Engineer: A glutamine on one of the target's helices sits in the middle of this site. The target is a GUN4 domain-containing protein from Oscillatoriales, possibly just one domain, and the binder is a nanobody. Numbering runs sequentially along each chain.

Target: MTGETPLPSRYHQLREFLDRQNWRAADRETKRLMLQIMAKETLGHWTSADYREFPCEDIQILDQLWVSSSRGRFGFSVQQQIYQSLAGPNVINTAICEAFGERLGWRVNGNWLYYNELRFSLQAPPGNLPWFGVSKPPANSLNLLEKIFVETADFLDVLTGGTSYKDKGECLMGGSLYFGAFSAFTLKRCNL

Starting nanobody: EVQLQASGGGLVQAGGSLRLSCAASGRTFNRYAMAWFRQAPGKEREFVTAIFLIVGITSYTDSVKGRFTISRDNAKNTVYLEMNSLKPEDTAVYYCATRARAGYFDIENEKDYDYWGQGTQVTVSS

Predicted structure:
């Protein structure tokens, strides 16, 4: 045996779910832990400060648990590598959001999946899990500036005969738009 | 730049034990995983075992499960390989390697490791 630091006890439930390949329970526990660590259980999502302040030790533990249990298929660092292959650091737009969603299997044939439509299995595409579930809730909860940003993109689509208004919120619900912020302010900061 | 120093090899009789160590120096706070590979004469280098350094989760090739144990001492930036019940087919040069960056990688693929030690000879006589 070795004289190394044991895994902090708050991660024991996640470790058990991952060891049993209970991917759905592992994903829900990951969200719970990320909210708990930042004291955001009541709010139910991260604020902009949380992206910059989430402890690097904790994101690294979360990543290594997911990567090791999935033989490299799942984890935030897998998602980060895919995101950076599409965008490079600090680039975010609708096309990258949609391409990222397609690569992760959050978007299939142009349609964003709902959470319960995920496969929760190793047969899902690389990076399919964890779901980025700490982002702000659906568009009816967005502040005015966020709504203007989303609707401005849809407004241009209407003027040009593009995508309908009904599709604008799915990029936010899929989590891909906020992944750019996660990538830049959490993962990159913590060397992921 | 990470430098790896492997040690602890030697000659041992079948059924015996050895303990290898791999000390990392230089810029070690970016280490994600460390692994042992081995290369027998005339054969390709093959994966033996690895450890994810933050969480301590390990992986082993089938032929060494139950006989070899990888461990870490992060305070000393060192990993160890405890080899028990050694067999003549374990004879090889044992290399330690480190993966410095996170991201998608195959833990068993030598090309996914960034830095390598010089190796240490293990010889198991019958």
């Amino acid at each position: 045996m070795t004289g190394e630091t044991p895994l902090p006890s708050r991660y024991h439930q996640l470790r058990e779910f991952l060891d049993r390949q209970n991917w759905r329970a592992a994903d829900r526990e990951t969200k719970r832990l990320m909210l708990q660590i930042m004291a955001k259980e009541t709010l139910g999502h991260w604020t902009s400060a949380d992206y910059r302040e989430f402890p690097c030790e904790d994101i690294q533990i979360l990543d290594q648990l997911w990567v090791s249990s999935s033989r490299g298929r799942f984890g935030f660092s897998v998602q980060q590598q895919i995101y950076q292959s599409l965008a490079g650091p600090n680039v975010i737009n609708t096309a990258i959001c949609e391409a990222f969603g397609e690569r992760l299997g959050w978007r299939v044939n142009g349609n964003w999946l709902y959470y319960n439509e995920l496969r929760f299995s190793l047969q899902a595409p690389p990076g399919n899990l964890p779901w980025f579930g700490v982002s702000k809730p659906p568009a009816n909860s967005l502040n005015l500036l966020e709504k203007i940003f989303v609707e401005t993109a849809d407004f241009l689509d209407v003027l040009t005969g593009g995508t309908s208004y009904k599709d604008k919120g799915e990029c936010l619900m899929g989590g891909s738009l906020y992944f750019g912020a996660f990538s830049a302010f959490t993962l990159k900061r913590c060397n992921l | 730049e990470v430098q790896l120093q492997a040690s602890g090899g030697g000659l041992v009789q079948a059924g015996g034990s050895l303990r290898l160590s791999c000390a990392a120096s230089g810029r070690t706070f970016n280490r994600y995983a460390m692994a042992w590979f081995r290369q027998a004469p005339g054969k390709e280098r093959e994966f033996v075992t690895a450890i994810f350094l933050i969480v301590g989760i390990t992986s082993y090739t089938d032929s060494v499960k139950g006989r070899f144990t990888i461990s870490r001492d992060n305070a000393k930036n060192t990993v160890y390989l405890e080899m028990n019940s050694l067999k003549p087919e374990d004879t090889a040069v044992y290399y330690c390697a480190t993966r410095a960056r996170a991201g998608y990688f195959d833990i068993e693929n030598e090309k996914d490791y960034d830095y390598w030690g010089q190796g240490t000879q293990v010889t198991v006589s019958s």

Analyst: That glutamine is the target's Q64, and the binder's Y32, F52, I54 and V55 gather around it. Every structure and binding outcome here comes from prediction, with nothing measured. Each design is compared with the template, the best design so far.

Engineer: Is Y32→K/I57→F favourable or unfavourable? In CDR1, Y32 hydrogen-bonds to the target's D63 and Q64, while I57 in CDR2 rests against its R15 and S68.

Analyst: Strongly unfavourable, by prediction. No reliable bound arrangement emerges, so there are no contacts to read, and neither change can be singled out.

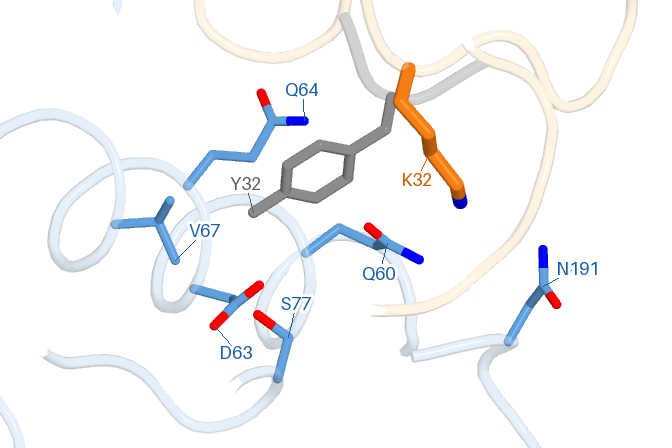
Y32→K near the target's D63, Q64 and V67, with the old side chain gray, the new one orange and target residues blue. Throughout, dashed lines are the polar contacts of just the one model drawn; the discussion ignores those that don't recur across predictions.

Engineer: In CDR2, F52 lies against the target's Q64, V67 and S68. Is F52→Y good or bad news?

Analyst: Good news for predicted binding, and this becomes the template. Y52 keeps Q64 and S68 but leaves V67. A hydroxyl may suit those polar neighbours, though no new hydrogen bond appears.

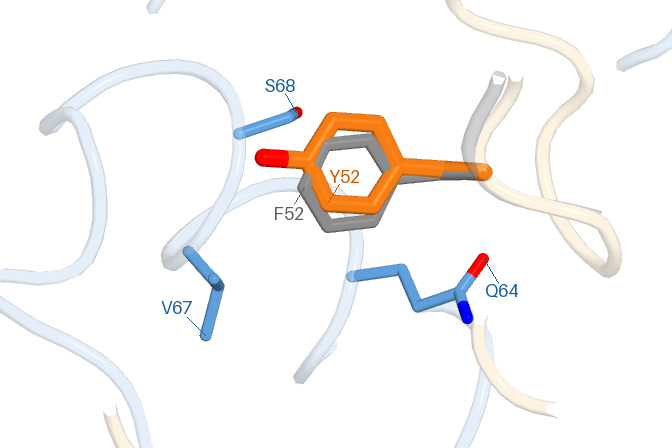
F52→Y beside the target's Q64, V67 and S68.

Engineer: What is the net effect of I57→W/G103→L? I57 touches the target's R15 and S68, and G103 in CDR3 makes a backbone hydrogen bond to its S77.

Analyst: A large predicted loss, with no dependable placement of the binder. Both changes add bulk, so crowding at either position is plausible.

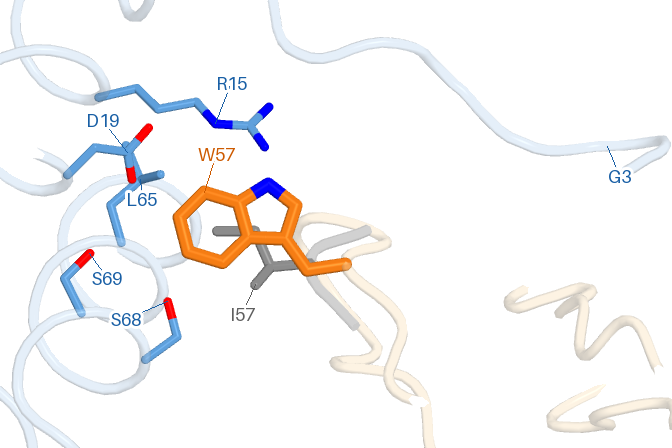
I57→W among the target's R15, L65 and S68.

Engineer: How does Y104→Q/D106→N fare in CDR3? Y104 contacts the target's G72 and bonds to Q81 through the backbone, and D106 forms a salt bridge with its R71.

Analyst: Favourably in the model, so both changes enter the template. Q104 keeps the Q81 bond and settles against the target's V78 and P126, while N106 only grazes R71. The slimmer glutamine may fit better, but the credit belongs to the pair.

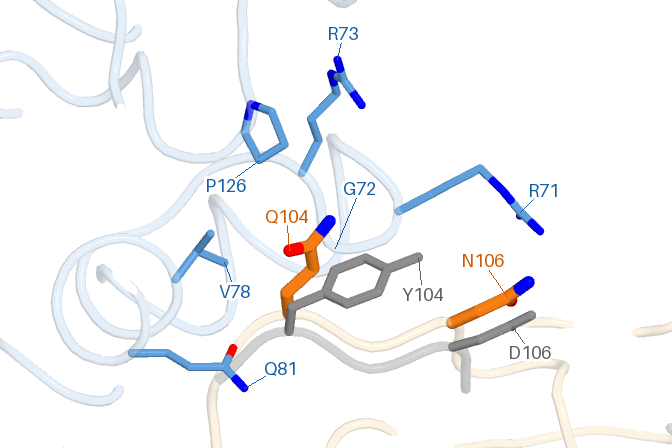
Y104→Q/D106→N near the target's R71, V78, Q81 and P126.

Engineer: Y32 bonds to the target's D63 and Q64 and now also leans on V67, while L53 in CDR2 just brushes Q64. Is Y32→F/L53→V good or bad news?

Analyst: Bad news, as modelled. F32 keeps the Q64 and V67 contacts but has no hydroxyl for D63, the likeliest cost, and V53 remains marginal. The binder's N30 gains the target's N191, but Y52 leaves Q64 and the framework's R72 loses its bond to the target's T5.

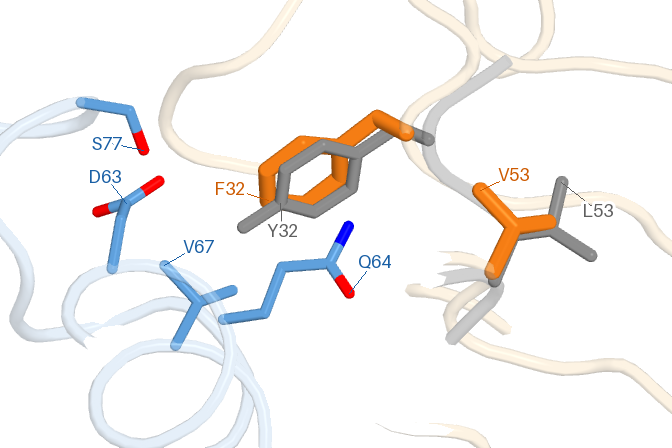
Y32→F/L53→V beside the target's D63, Q64 and V67.

Engineer: I54 in CDR2 nestles against the target's Q60, I61 and Q64, with a backbone bond to Q64, and G103 bonds to its S77. What does I54→Y/G103→T do overall?

Analyst: It brings a large loss in predicted binding. Y54 keeps those contacts and adds the target's E57, but T103 trades the S77 bond for contact with Q81. The binder's Q104 leaves V78 and P126, and its E108 loses a salt bridge to the target's R71, which suggests CDR3 is displaced.

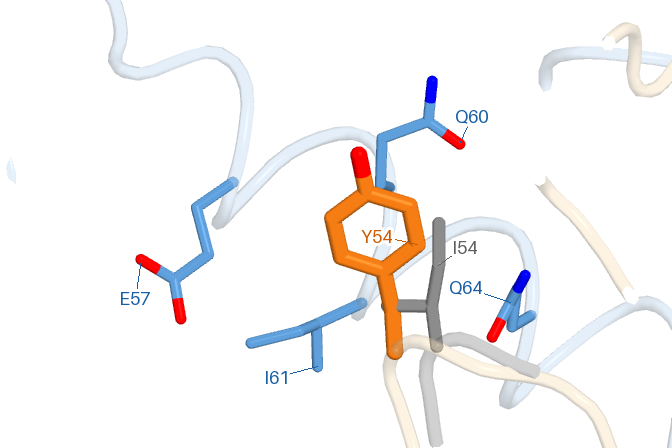
I54→Y beside the target's E57, Q60, I61 and Q64.

Engineer: Is I54→F alone favourable or unfavourable, at that same patch of Q60, I61 and Q64?

Analyst: Unfavourable in the prediction. F54 holds Q60 and Q64 but loses I61, and the binder's Q104 slips off P126. A compact branched chain probably fits this helix face better than a ring.

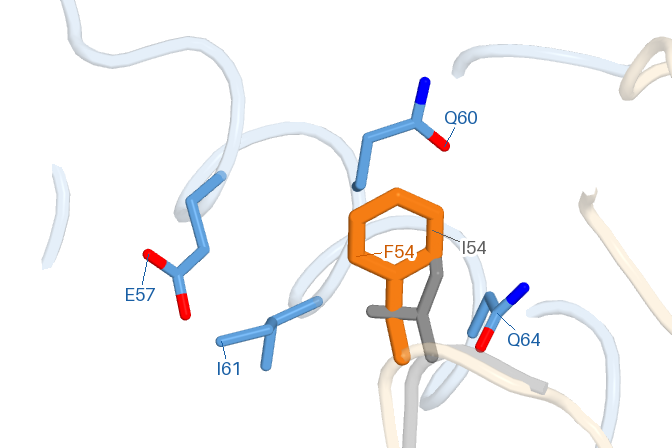
I54→F beside the target's Q60, I61 and Q64.

Engineer: What's the news on L53→R/Q104→R? L53 skims the target's Q64, and Q104 sits against its V78 and P126, bonding to Q81.

Analyst: Very bad for predicted binding. R53 stays peripheral. R104 keeps the glutamine's contacts but brings positive charge close to the target's R73, so repulsion is a reasonable suspect. The binder's R72 also loses its bond to T5, and E108 its bridge to R71.

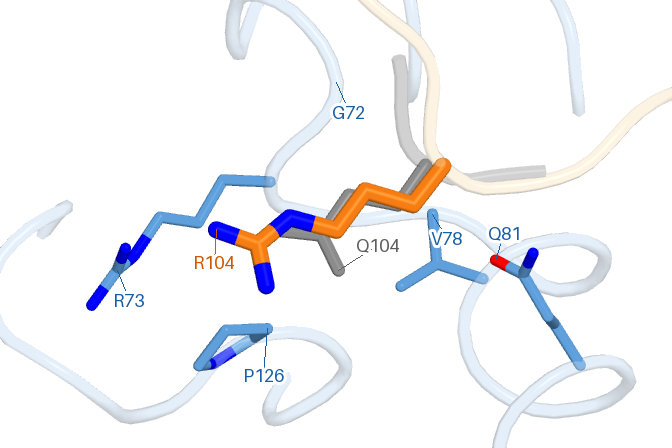
Q104→R near the target's R73, V78, Q81 and P126.

Engineer: And the net effect of G103→S/F105→I? G103 has its bond to the target's S77, and F105 in CDR3 lightly touches its V67, R71 and G72.

Analyst: A large computed loss. S103 gives up the bond and only grazes S77 and Q81, while I105 skims V67 and G72. The binder's R72 gains contact with the target's E4, but Q104 loses P126. Even a small side chain at 103 may unseat the loop, though this pair cannot establish that.

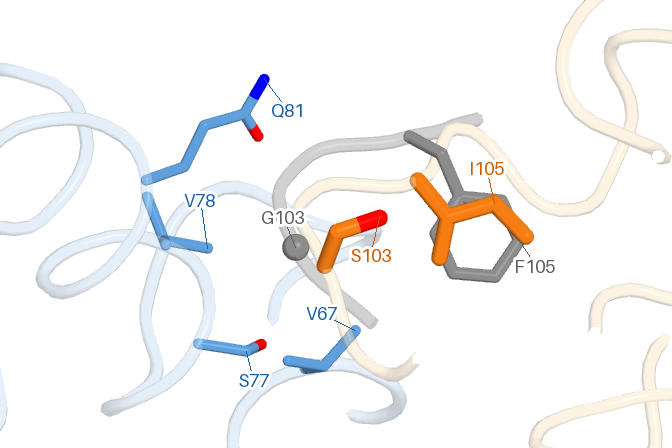
G103→S/F105→I near the target's V67, S77, V78 and Q81.

Engineer: R31 in CDR1 has no lasting contact with the target. Is R31→I favourable or unfavourable?

Analyst: Neither; the prediction looks neutral, and the template stays. I31 makes no lasting contact either, which probably explains it, although the binder's R72 picks up the target's E4.

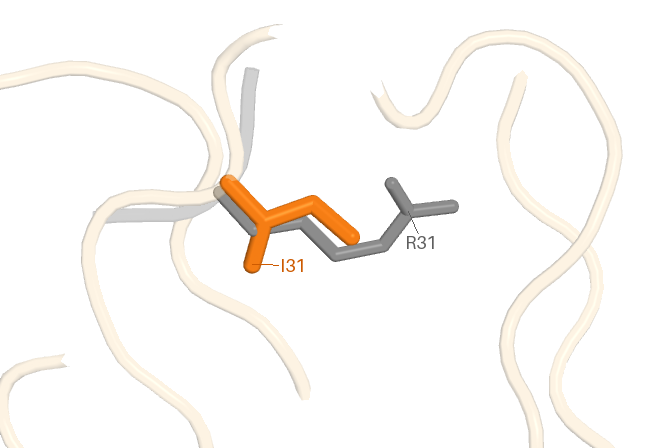
R31→I, with no target residue near enough to draw.

Engineer: Is G103→T/F105→Y good or bad news? It replaces the glycine bonded to the target's S77 and the ring brushing its V67, R71 and G72.

Analyst: Very bad news, as computed. T103 loses the S77 bond and hardly reaches Q81, and Y105 skims R71 and G72. The binder's V55 also leaves the target's L7, and Q104 leaves P126. Position 103 is again a suspect.

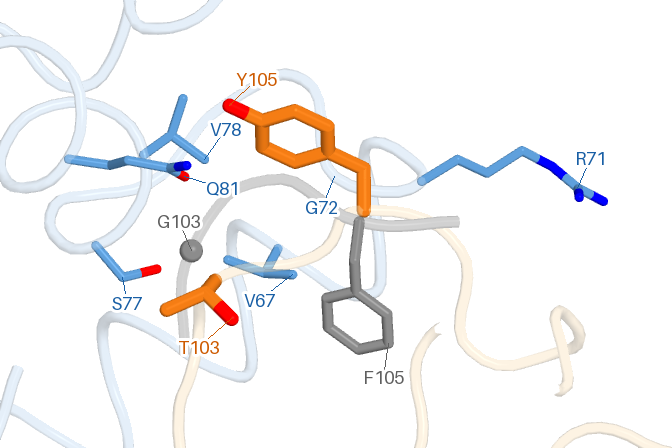
G103→T/F105→Y near the target's R71, G72, S77 and Q81.

Engineer: With those same starting contacts, what is the net effect of G103→T/F105→N?

Analyst: A large predicted loss. The S77 bond goes, N105 has no stable contact, and Q104 loses P126, although the binder's R101 gains bonds to the backbone of the target's N191 and L192. Every design replacing G103 has fallen sharply, whatever accompanies it. I infer that the loop needs glycine's small size or flexibility to approach S77.

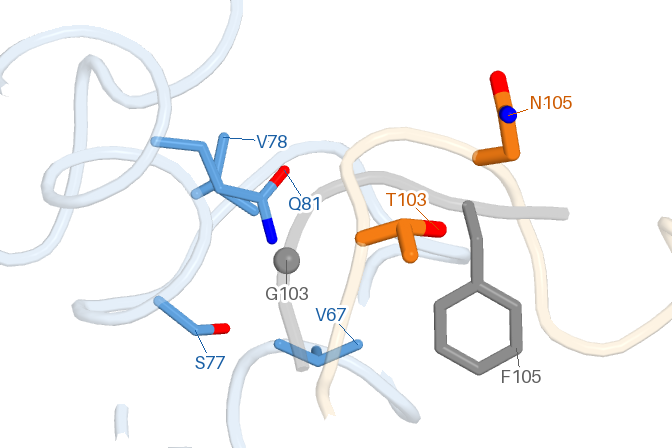
G103→T/F105→N near the target's V67, S77, V78 and Q81.

Engineer: Y52 rests on the target's Q64 and S68. Is Y52→S favourable or unfavourable?

Analyst: Strongly unfavourable in the model, which finds no convincing complex. Serine offers a hydroxyl without the ring, so the ring's reach and packing surface probably matter most.

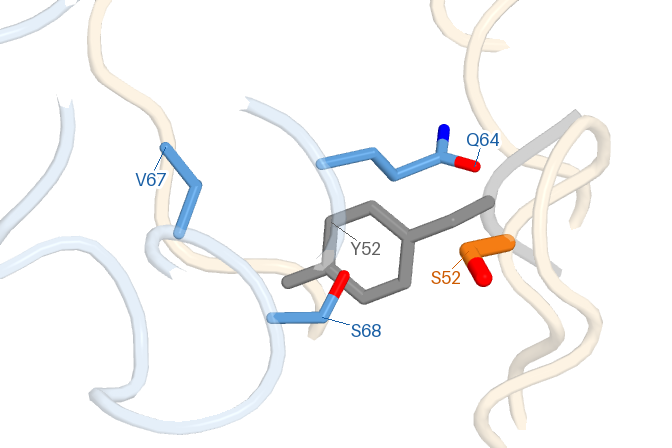
Y52→S beside the target's Q64, V67 and S68.

Engineer: What's the news on Y32→A/Y52→D? These tyrosines together cover the target's D63, Q64, V67 and S68.

Analyst: Very bad, by prediction, and the binder's position is left uncertain. Removing both rings probably strips away much of the packing around Q64.

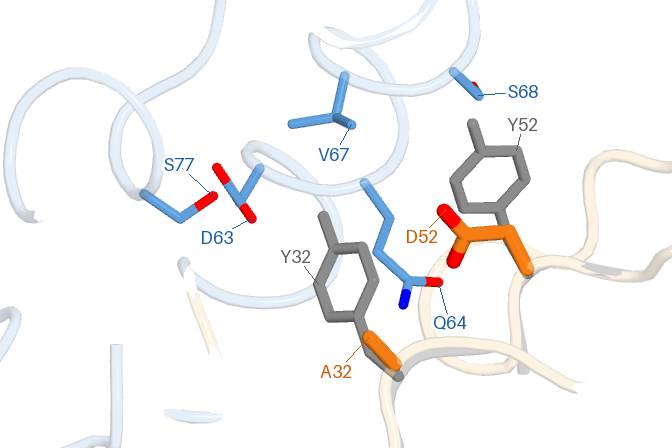
Y32→A/Y52→D laid onto the earlier design's pose, near the target's D63, Q64, V67 and S68.

Engineer: In CDR3, A102 just brushes the target's D63, S77 and L192, as F105 does its V67, R71 and G72. What is the net effect of A102→G/F105→I?

Analyst: A net gain in predicted binding, and both changes join the template. G102 grazes only S77, I105 keeps the same light contacts, and the binder's V55 loses L7. These contacts don't explain the gain, though a less bulky loop may settle more easily. With I105 accommodated here, S103 looks more responsible for the earlier G103→S/F105→I result.

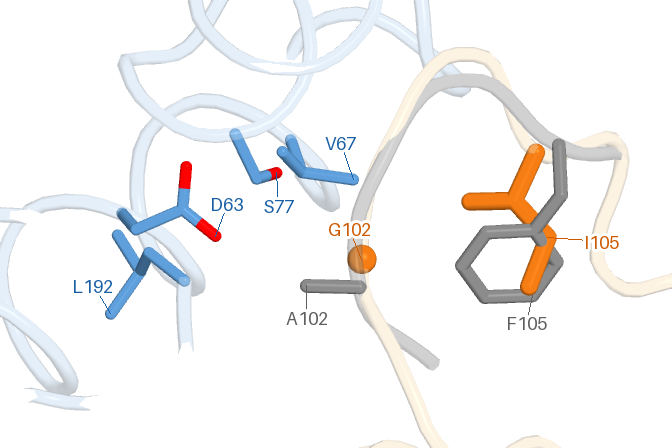
A102→G/F105→I near the target's D63, V67, S77 and L192.

Engineer: Is Y32→I/Y52→D favourable or unfavourable? Y32 still engages the target's D63, Q64 and V67, and Y52 its Q64 and S68.

Analyst: Strongly unfavourable, as predicted, with no trustworthy bound structure. Isoleucine cannot supply the side-chain bond to D63, and aspartate lacks a ring, so either could contribute.

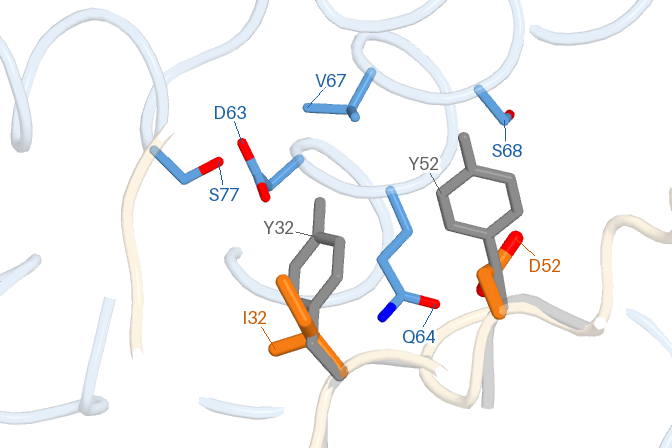
Y32→I/Y52→D laid onto the earlier design's pose, near the target's D63, Q64, V67 and S68.

Engineer: Is Y32→M alone good or bad news, given the tyrosine's contacts with the target's D63, Q64 and V67?

Analyst: Very bad news for modelled binding. M32 retains V67 and the backbone bond to Q64, but loses the D63 bond and the packing on Q64. The binder's Y52 leaves Q64 too. Position 32 seems to need both ring and hydroxyl.

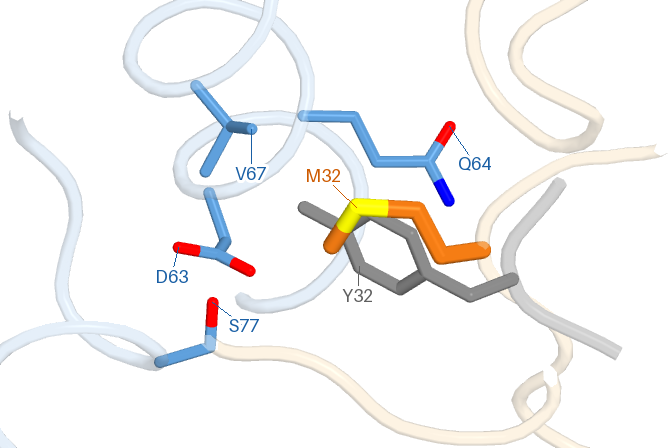
Y32→M beside the target's D63, Q64 and V67.

Engineer: Which design is best overall?

Analyst: The one carrying F52→Y/A102→G/Y104→Q/F105→I/D106→N. It is predicted to bind far better than the start, and its modelled interface is confident.

Final nanobody: EVQLQASGGGLVQAGGSLRLSCAASGRTFNRYAMAWFRQAPGKEREFVTAIYLIVGITSYTDSVKGRFTISRDNAKNTVYLEMNSLKPEDTAVYYCATRARGGQINIENEKDYDYWGQGTQVTVSS

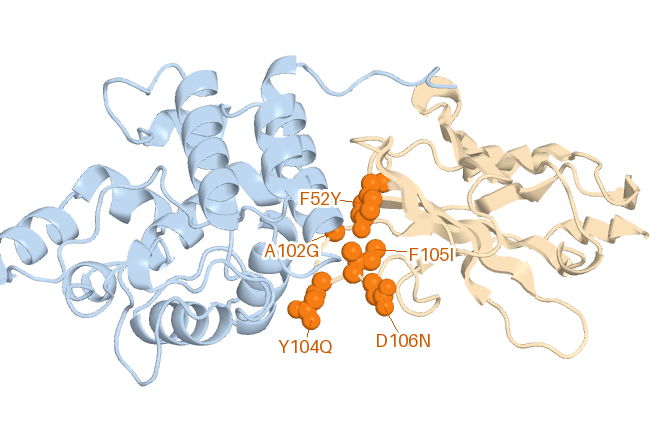
The final complex, with the target pale blue, the binder pale orange and side chains that differ from the start as orange spheres.

Engineer: What does this target want from a binder?

Analyst: The predictions favour a close fit around the target's Q64. That means tyrosine at binder position 32, bonding to D63, tyrosine at 52 against S68, and isoleucine at 54 against Q60 and I61. The binder's V55 adds contact with I61 and L65, I57 meets R15 and S68, and the framework's R72 bonds to the target's T5.

In CDR3, they favour glycine at 103 for the backbone bond to S77, and glutamine at 104 against V78, Q81 and P126. Q104 is supported only together with N106, as G102 is with I105. The predictions argue against losing either tyrosine's ring, putting a ring at 54 or adding a side chain at 103. On evidence from paired changes, they also discourage bulky aromatics at 57 and positive charge at 104, beside the target's R73.